User: The target is the REDY-like protein HapK from Atribacterota, possibly just one domain of it.

Target sequence: MKQMQVIINLFNLKPGADAEEFKKWSKKVDQRTAPSQKGVYSLKVVELKKNDKGVNYQFAEIIKVLSNEAWEEALKTDEMIEVVKQWGKWGDSSSLVSWYGDLF

Starting nanobody, numbered sequentially along the chain: QVQLVESGGGLVQPGGSLRLSCAASGFIIIYATMGWYRQAPGKQRELVARFSTGDPTEYADSVKGRFTISGDNAKNTVYLQMNSLKPEDTAVYYCNAKPLFPLFSFSKEDYWGQGTQVTVSS

Co-folded model of the target and the binder:
């Protein structure tokens, strides 16, 4: 069995966006829908606390997947397309930075 | 490999209309910032219209009310409907894409089409 992979997304919300509304939606919709997809084991979102150095992001999204390819296939489903559209209500897509890598 | 192929340019009289198309491959347009830019001879390339999932569509002031950007997810194609064309709209129009996820790109640079010429003249 190959090791799992992790997608890491960092992002901010749009200026003036309701962060509490976003967090409620994220727990009820995003974090439940993504793990229902084939090859997606979990999606968790971390509210990042400010520190004294470096670039600041409001949120980190951590997605455990079978592979990056499985995540790409999940993103093509009608369910995930809808979730990403809803995320766009609050999320600043221009701020999004994404990685993936091997879990060891 | 990401490709953007523009079409629909041409010669049109003032007041006329054109519809530009940008067929995308190598990524899904809903997961990208898609845009149209234009460059007239001797001028800098300028934004015409841009949209991302969940963001308001952005238009240059000079084209608001006359141009409409739209997408067809099934055809993976972005359109620019250009109405009430003016001589000032004469330019090469470029499709631009910035994929939101590295899944579809190894480069952090934007992707550009080859451009399509639009000429508005009597």
């Amino acid at each position: 069995m190959k090791q799992m992979q992790v997608i890491i997304n960092l992002f901010n919300l749009k200026p003036g966006a309701d962060a509490e509304e976003f967090k409620k939606w994220s727990k009820k919709v995003d974090q439940r829908t993504a793990p229902s997809q084939k090859g997606v084991y979990s999606l968790k979102v971390v509210e990042l606390k400010k520190n004294d150095k470096g670039v600041n992001y409001q949120f980190a999204e951590i997605i455990k997947v079978l592979s990056n390819e499985a995540w790409e296939e999940a993103l093509k489903t009608d369910e995930m397309i809808e979730v990403v559209k809803q995320w766009g209500k609050w999320g600043d897509s221009s701020s999004l930075v994404s990685w993936y890598g091997d879990l060891f | 490999q990401v490709q953007l192929v523009e079409s629909g340019g041409g010669l049109v009289q003032p007041g006329g209309s054109l519809r530009l198309s940008c067929a995308a491959s190598g990524f899904i347009i809903i997961y990208a910032t898609m845009g149209w830019y234009r460059q007239a001879p001797g001028k800098q390339r300028e934004l015409v219209a841009r949209f991302s999932t969940g963001d308001p569509t952005e238009y240059a002031d000079s084209v608001k009310g006359r141009f409409t950007i739209s997408g067809d997810n099934a055809k993976n194609t972005v359109y620019l409907q250009m109405n009430s064309l003016k001589p000032e709209d004469t330019a090469v129009y470029y499709c631009n894409a910035k994929p939101l996820f590295p899944l579809f790109s190894f480069s952090k640079e934007d992707y550009w089409g080859q451009g399509t010429q639009v000429t508005v003249s009597s």

All structures and effects here are computed predictions, not measurements. For the first step, would G54Q improve our binder?

Model: Yes, it is a predicted improvement. The starting nanobody has no reliable placement on HapK, whereas the new Gln54 in CDR2 rests against the target's Ser93. Glycine is flexible and lacks a side chain, so glutamine may both steady the loop and give it something to contact with. This becomes the working design.

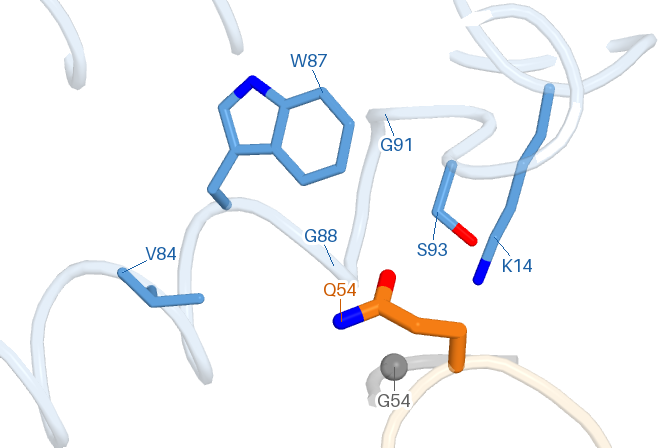
G54Q near the target's Lys14, Trp87, Gly88 and Ser93, with the old side chain gray, the new one orange and target residues blue. These views use one predicted model apiece and draw its polar contacts as dashes; the description keeps to bonds found in a majority of the models.

User: Imagine the working design with F104Y and S105Y. How would its affinity compare?

Model: Predicted affinity is lower. In CDR3, Phe104 lies against the target's Asn68 and Tyr100 and makes a backbone hydrogen bond to its Glu72, which Ser105 also hydrogen-bonds. With both tyrosines, the binding mode becomes uncertain. The added bulk may not fit, though either change could be responsible. Neither is kept.

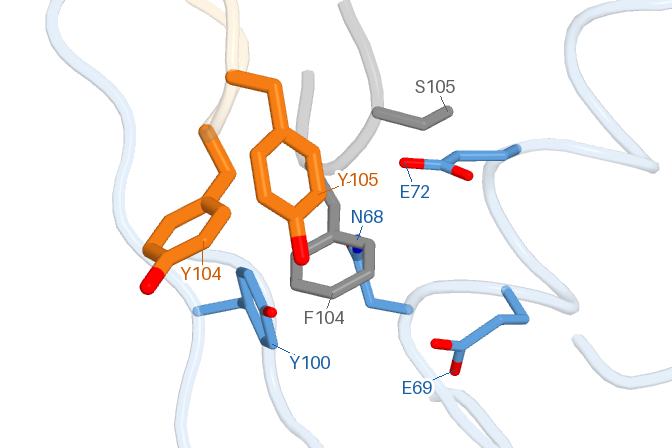
F104Y and S105Y beside the target's Asn68, Glu69, Glu72 and Tyr100.

User: Does I28T improve, impair or maintain binding?

Model: It likely impairs it. Ile28 in CDR1 leans on the target's Lys76, and with threonine the nanobody has no dependable placement. The smaller side chain may offer too little surface to hold this contact, so Ile28 stays.

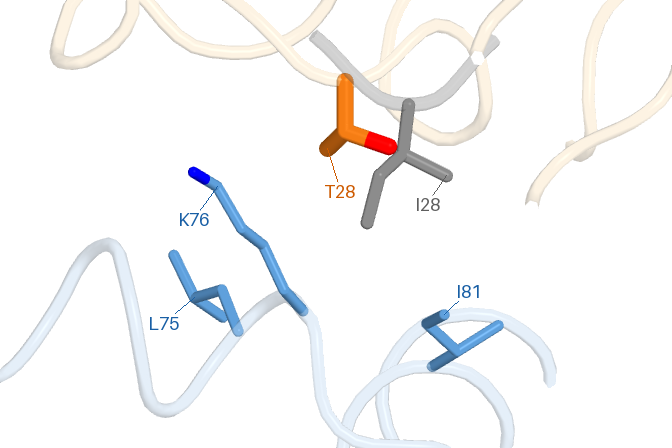
I28T with the target's Leu75, Lys76 and Ile81.

User: Would swapping in L103I give us a better binder?

Model: No, it is predicted to be a lateral change. Leu103 in CDR3 only grazes the target's Glu72 and Leu75, while isoleucine sits more fully against both. The binder's Phe101 also gains the target's Ser93, and Phe104 gains Ser98 and Trp99. These extra contacts bring no clear benefit, and leucine stays.

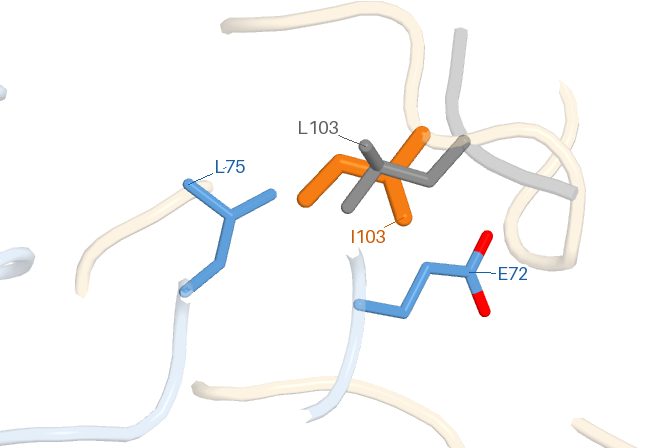
L103I next to the target's Glu72 and Leu75.

User: How would affinity compare with Y31L and F101G together?

Model: It is predicted to be far lower. Tyr31 in CDR1 hydrogen-bonds to the target's Leu75 backbone and covers Leu75 and Val84, while Phe101 in CDR3 meets its Val84, Trp87 and Leu96. Without the two rings, no convincing complex emerges. Stripping this hydrophobic patch of its partners is a plausible cause, though the changes cannot be separated. Both are dropped.

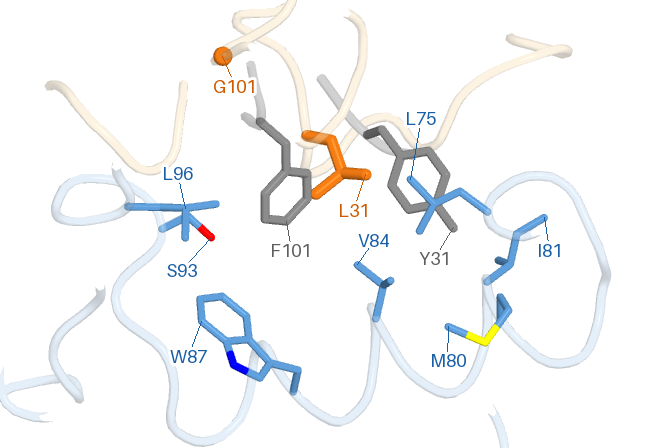
Y31L and F101G among the target's Leu75, Val84, Trp87 and Leu96.

User: What is your estimate for P102S?

Model: It likely improves binding. Pro102 in CDR3 contacts the target's Leu96 and Ser98, whereas serine merely brushes Ser98. Elsewhere, the binder's Phe101 trades the target's Val84 for Leu75, and Lys108 gains hydrogen bonds to the backbone of its Ser93 and Ser94. Removing proline's constraint may let the loop settle better. Ser102 joins the working design.

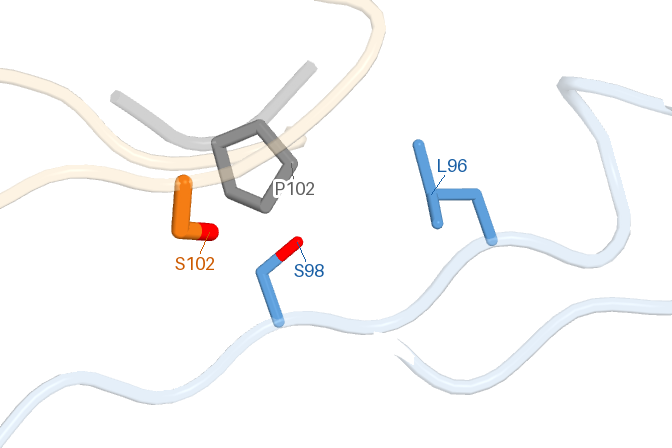
P102S beside the target's Leu96 and Ser98.

User: Would P99R be an improvement on that?

Model: No, it is a predicted setback. Neither proline nor arginine at this CDR3 position makes lasting contact, but the nanobody shifts. Its Phe101 leaves the target's Leu75 for Val84 and Trp87, Ser102 hydrogen-bonds to the target's Asn9, and Lys108 loses its hydrogen bonds. Pro99 may help shape the loop, and it stays.

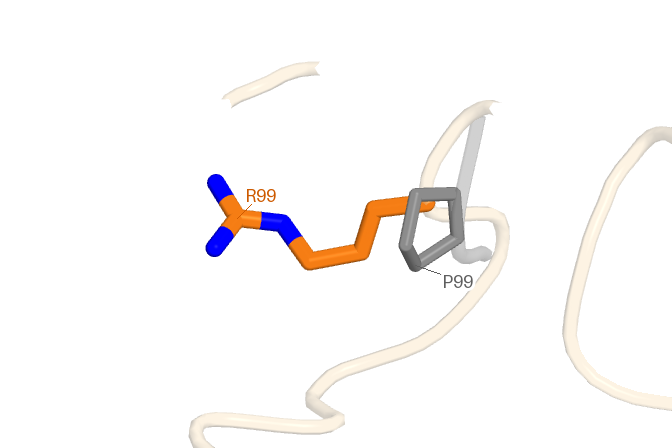
P99R, with no target residue close enough to draw.

User: Suppose the only difference is S107G. What happens to affinity?

Model: It is expected to fall. Neither residue at this CDR3 position holds on to HapK, yet the binder moves. Phe101 loses the target's Leu75, Leu103 loses Glu72, and Phe104 loses Asn68. Glycine may make the loop too loose, so Ser107 stays.

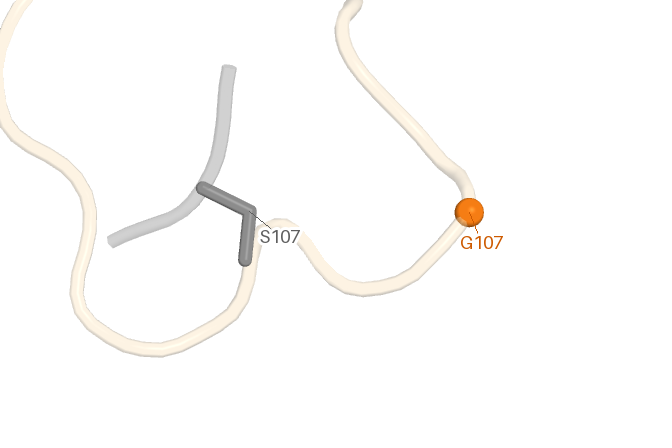
S107G in superimposed models, with no target residue close enough to draw.

User: Do I28H and E109D together improve, impair or maintain binding?

Model: They likely impair it severely. The binder's Ile28 touches the target's Lys76, while Glu109 in CDR3 has no consistent partner. With histidine and the shorter aspartate, the nanobody cannot be placed reliably. The contacts do not reveal which change matters, and neither is kept.

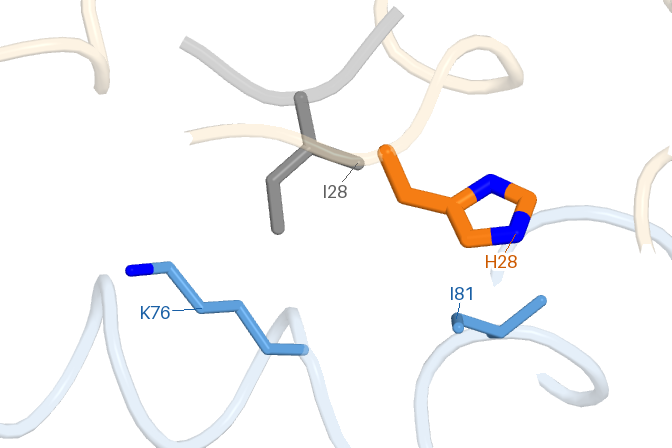
I28H near the target's Lys76 and Ile81.

User: Would the F104P variant improve on the working design?

Model: Yes, the prediction is an improvement. The binder's Phe104 spans the target's Asn68, Glu69, Glu72 and Tyr100, and proline keeps only Asn68 and Tyr100. However, Ser102 gains a backbone hydrogen bond to that Tyr100, and Leu103 now meets the target's Leu75 and Tyr100. A compact, rigid residue may position its neighbors better. Pro104 is carried forward.

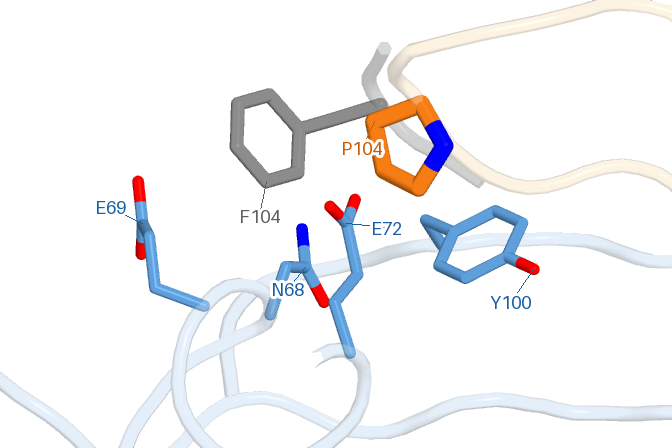
F104P with the target's Asn68, Glu69, Glu72 and Tyr100.

User: Imagine adding I28H and S52V. How would affinity compare?

Model: Predicted affinity is higher. Binder residue 28 moves from the target's Lys76 to Ile81, and Val52 in CDR2 skims its Ser93, where serine had no partner. As the nanobody shifts, Ile30 reaches the target's Lys85, Asp55 forms a salt bridge with Lys14, and Pro104 meets Glu69. Leu103 and Pro104 give up the target's Tyr100, and Lys108 loses its bond to Ser93. Both changes are kept, with neither credited alone. Histidine's different showing earlier suggests that context matters.

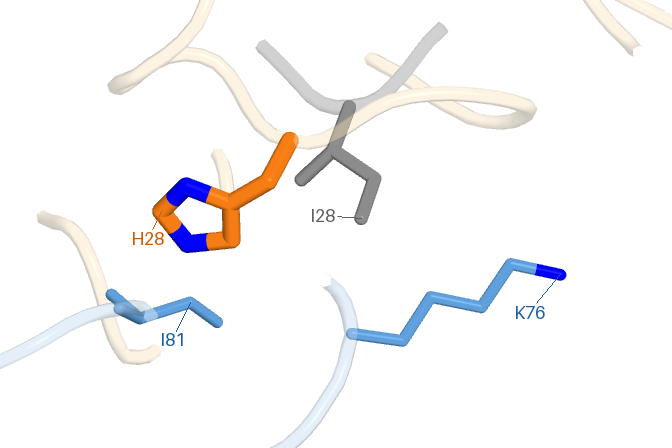
I28H beside the target's Lys76 and Ile81.

User: What would you estimate for D55L with S105H?

Model: They likely impair binding. Leucine cannot keep the binder's Asp55 salt bridge to the target's Lys14. His105 preserves the hydrogen bonds to the target's Glu72 and also rests on Glu69 and Glu72. Nearby contacts reshuffle, with Leu103 trading the target's Leu75 for Trp71 and Tyr100. The lost charge pair may be the cost, but it is not isolated. Both changes are dropped.

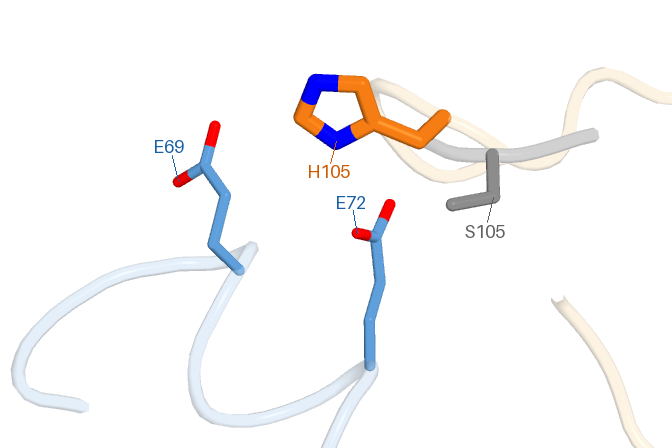
S105H next to the target's Glu69 and Glu72.

User: Would combining Y31S, E58K and P99R give a better binder?

Model: No, it is a large predicted setback. The binder's Tyr31 covers the target's Leu75, Ile81 and Val84, while serine hardly reaches the latter two and loses the hydrogen bond to Leu75. Position 58 in CDR2 stays out of contact, and Arg99 meets the target's Lys76. The nanobody shifts, pulling Leu103 off the target's Glu72 and Leu75. Losing the ring probably hurts, but P99R was also unfavorable alone. None is kept.

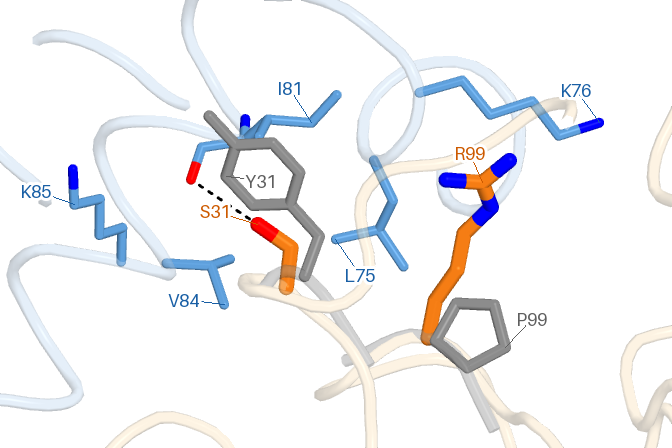
Y31S and P99R in superimposed models, with the target's Leu75, Lys76, Ile81 and Val84.

User: How would affinity compare with Q54D, F101V and P104N?

Model: It is expected to be far lower. The binder's Gln54 hydrogen-bonds to the target's Lys85 backbone, Phe101 lies against Leu75 and Leu96, and Pro104 meets Asn68, Glu69 and Glu72. The variant has no trustworthy binding mode. Shortening two side chains and freeing the loop could each contribute, and all three changes are dropped.

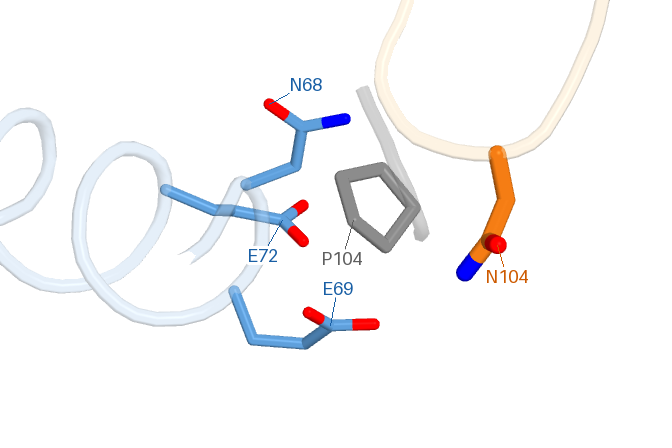
P104N in superimposed models, beside the target's Asn68, Glu69 and Glu72.

User: Do S102A, P104A and K108A improve, impair or maintain binding?

Model: They likely impair it greatly. Ala102 trades a light touch on the target's Tyr100 for contact with Ser98 and Trp99 and backbone hydrogen bonds to Asn68 and Ser98. Ala104 bonds through its backbone to the target's Asn68 and Glu72 but loses Glu69. Ala108 gives up a faint contact with the target's Leu96, and Phe101 loses Leu75. The contacts do not explain so large a drop, and none of the changes is kept.

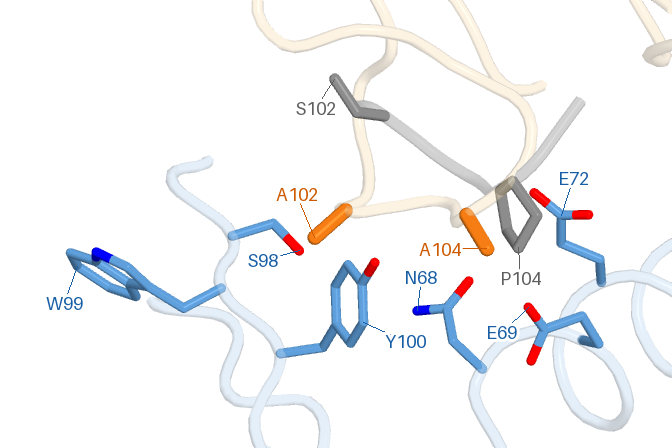
S102A and P104A with the target's Asn68, Glu72, Ser98 and Trp99.

User: Would I30V, T33S and T53I improve the working design?

Model: Yes, they are a predicted improvement. In CDR1, Val30 reaches the target's Ile81 and Val84 as well as Lys85, while position 33 stays out of contact. In CDR2, Thr53 only grazes the target's Gly88 and Ser93, but isoleucine settles against Lys85, Trp87 and Gly88. The binder's framework Asn73 also gains Ile81. Better coverage of this largely nonpolar surface may explain the gain, and all three go forward together.

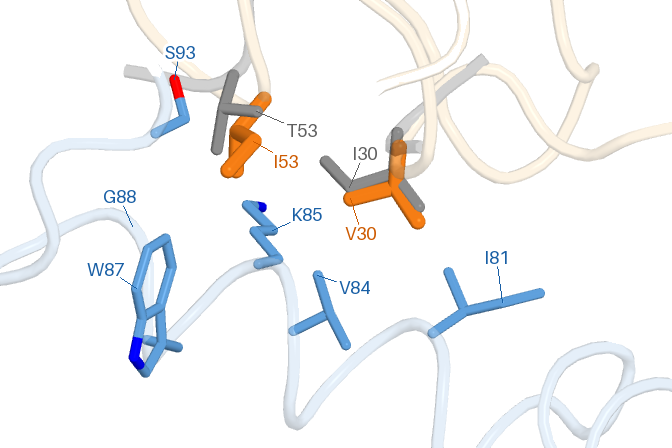
I30V and T53I among the target's Ile81, Val84, Lys85, Trp87 and Gly88.

User: Imagine V30L on top of that. How would affinity compare?

Model: Predicted affinity is lower. Leucine touches the same target residues as valine, Ile81, Val84 and Lys85. But the binder's Tyr31 and Asn73 lose Ile81, and Gln54 loses its hydrogen bond to Lys85. The longer side chain may push its neighbors away, so Val30 stays.

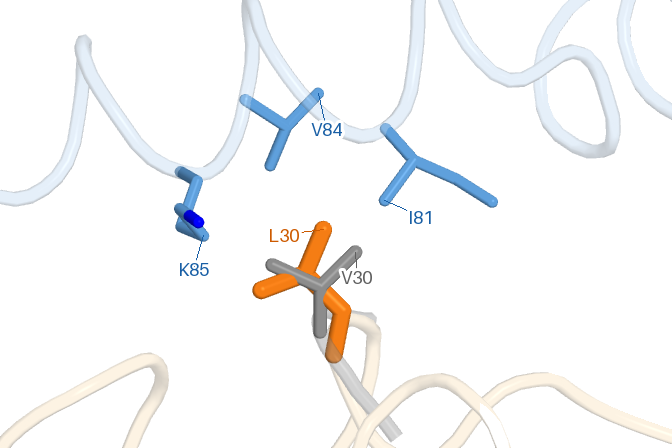
V30L against the target's Ile81, Val84 and Lys85.

User: Does S105T improve, impair or maintain binding?

Model: It likely maintains it. Like the binder's Ser105, threonine hydrogen-bonds to the target's Glu72 through both backbone and side chain. Its extra methyl group adds contact with Glu72 without a clear benefit, so serine stays.

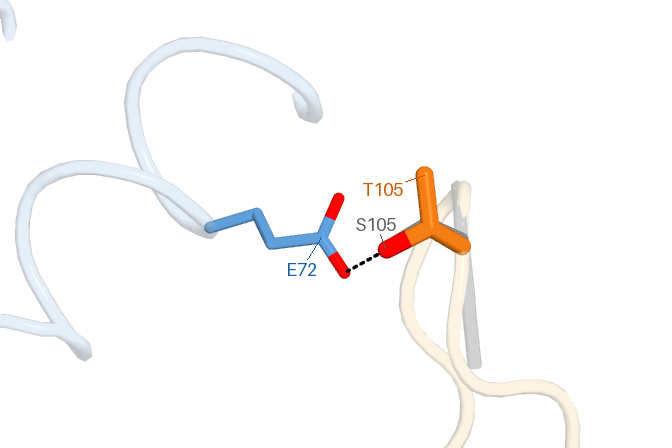
S105T beside the target's Glu72.

User: Which design comes out best, and what does this target want from a binder?

Model: The best carries I28H, I30V, T33S, S52V, T53I, G54Q, P102S and F104P. It is predicted to bind far better than the start, with a confidently modelled interface.

Its sequence: QVQLVESGGGLVQPGGSLRLSCAASGFHIVYASMGWYRQAPGKQRELVARFVIQDPTEYADSVKGRFTISGDNAKNTVYLQMNSLKPEDTAVYYCNAKPLFSLPSFSKEDYWGQGTQVTVSS

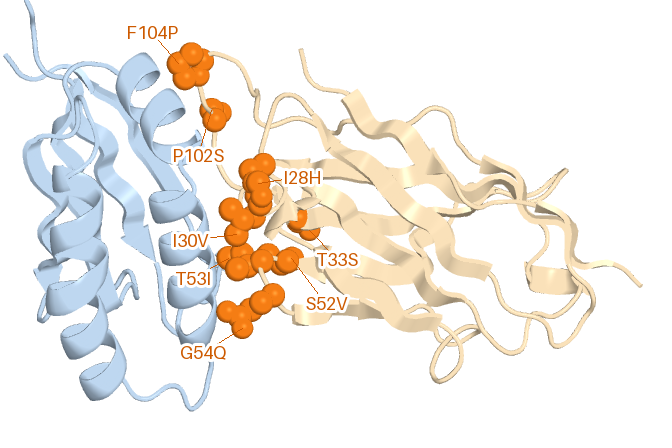
The whole final complex, with the target pale blue, the binder pale orange and side chains that differ from the start as orange spheres.

The predictions favor covering the target's Leu75, Ile81 and Val84 with well-fitted side chains. The binder does this with aromatic rings at 31 and 101, valine rather than leucine at 30, and leucine or isoleucine at 103, while His28 and Asn73 flank the target's Ile81. In CDR2, the favored arrangement has hydrophobic Ile53 against the target's Lys85, Trp87 and Gly88, Gln54 bonding to the Lys85 backbone, and acidic Asp55 pairing with Lys14.

Around the target's Asn68, Glu69 and Glu72, the predictions favor a compact proline at binder position 104 and a small hydroxyl side chain at 105. Serine is preferred to proline at 102, where the backbone bonds to the target's Tyr100.

They disfavor combinations that remove the rings at 31 or 101, the charge at 55 or the proline at 104. They also argue against P99R and S107G, which appear to disturb CDR3 from positions that make no steady contact with the target.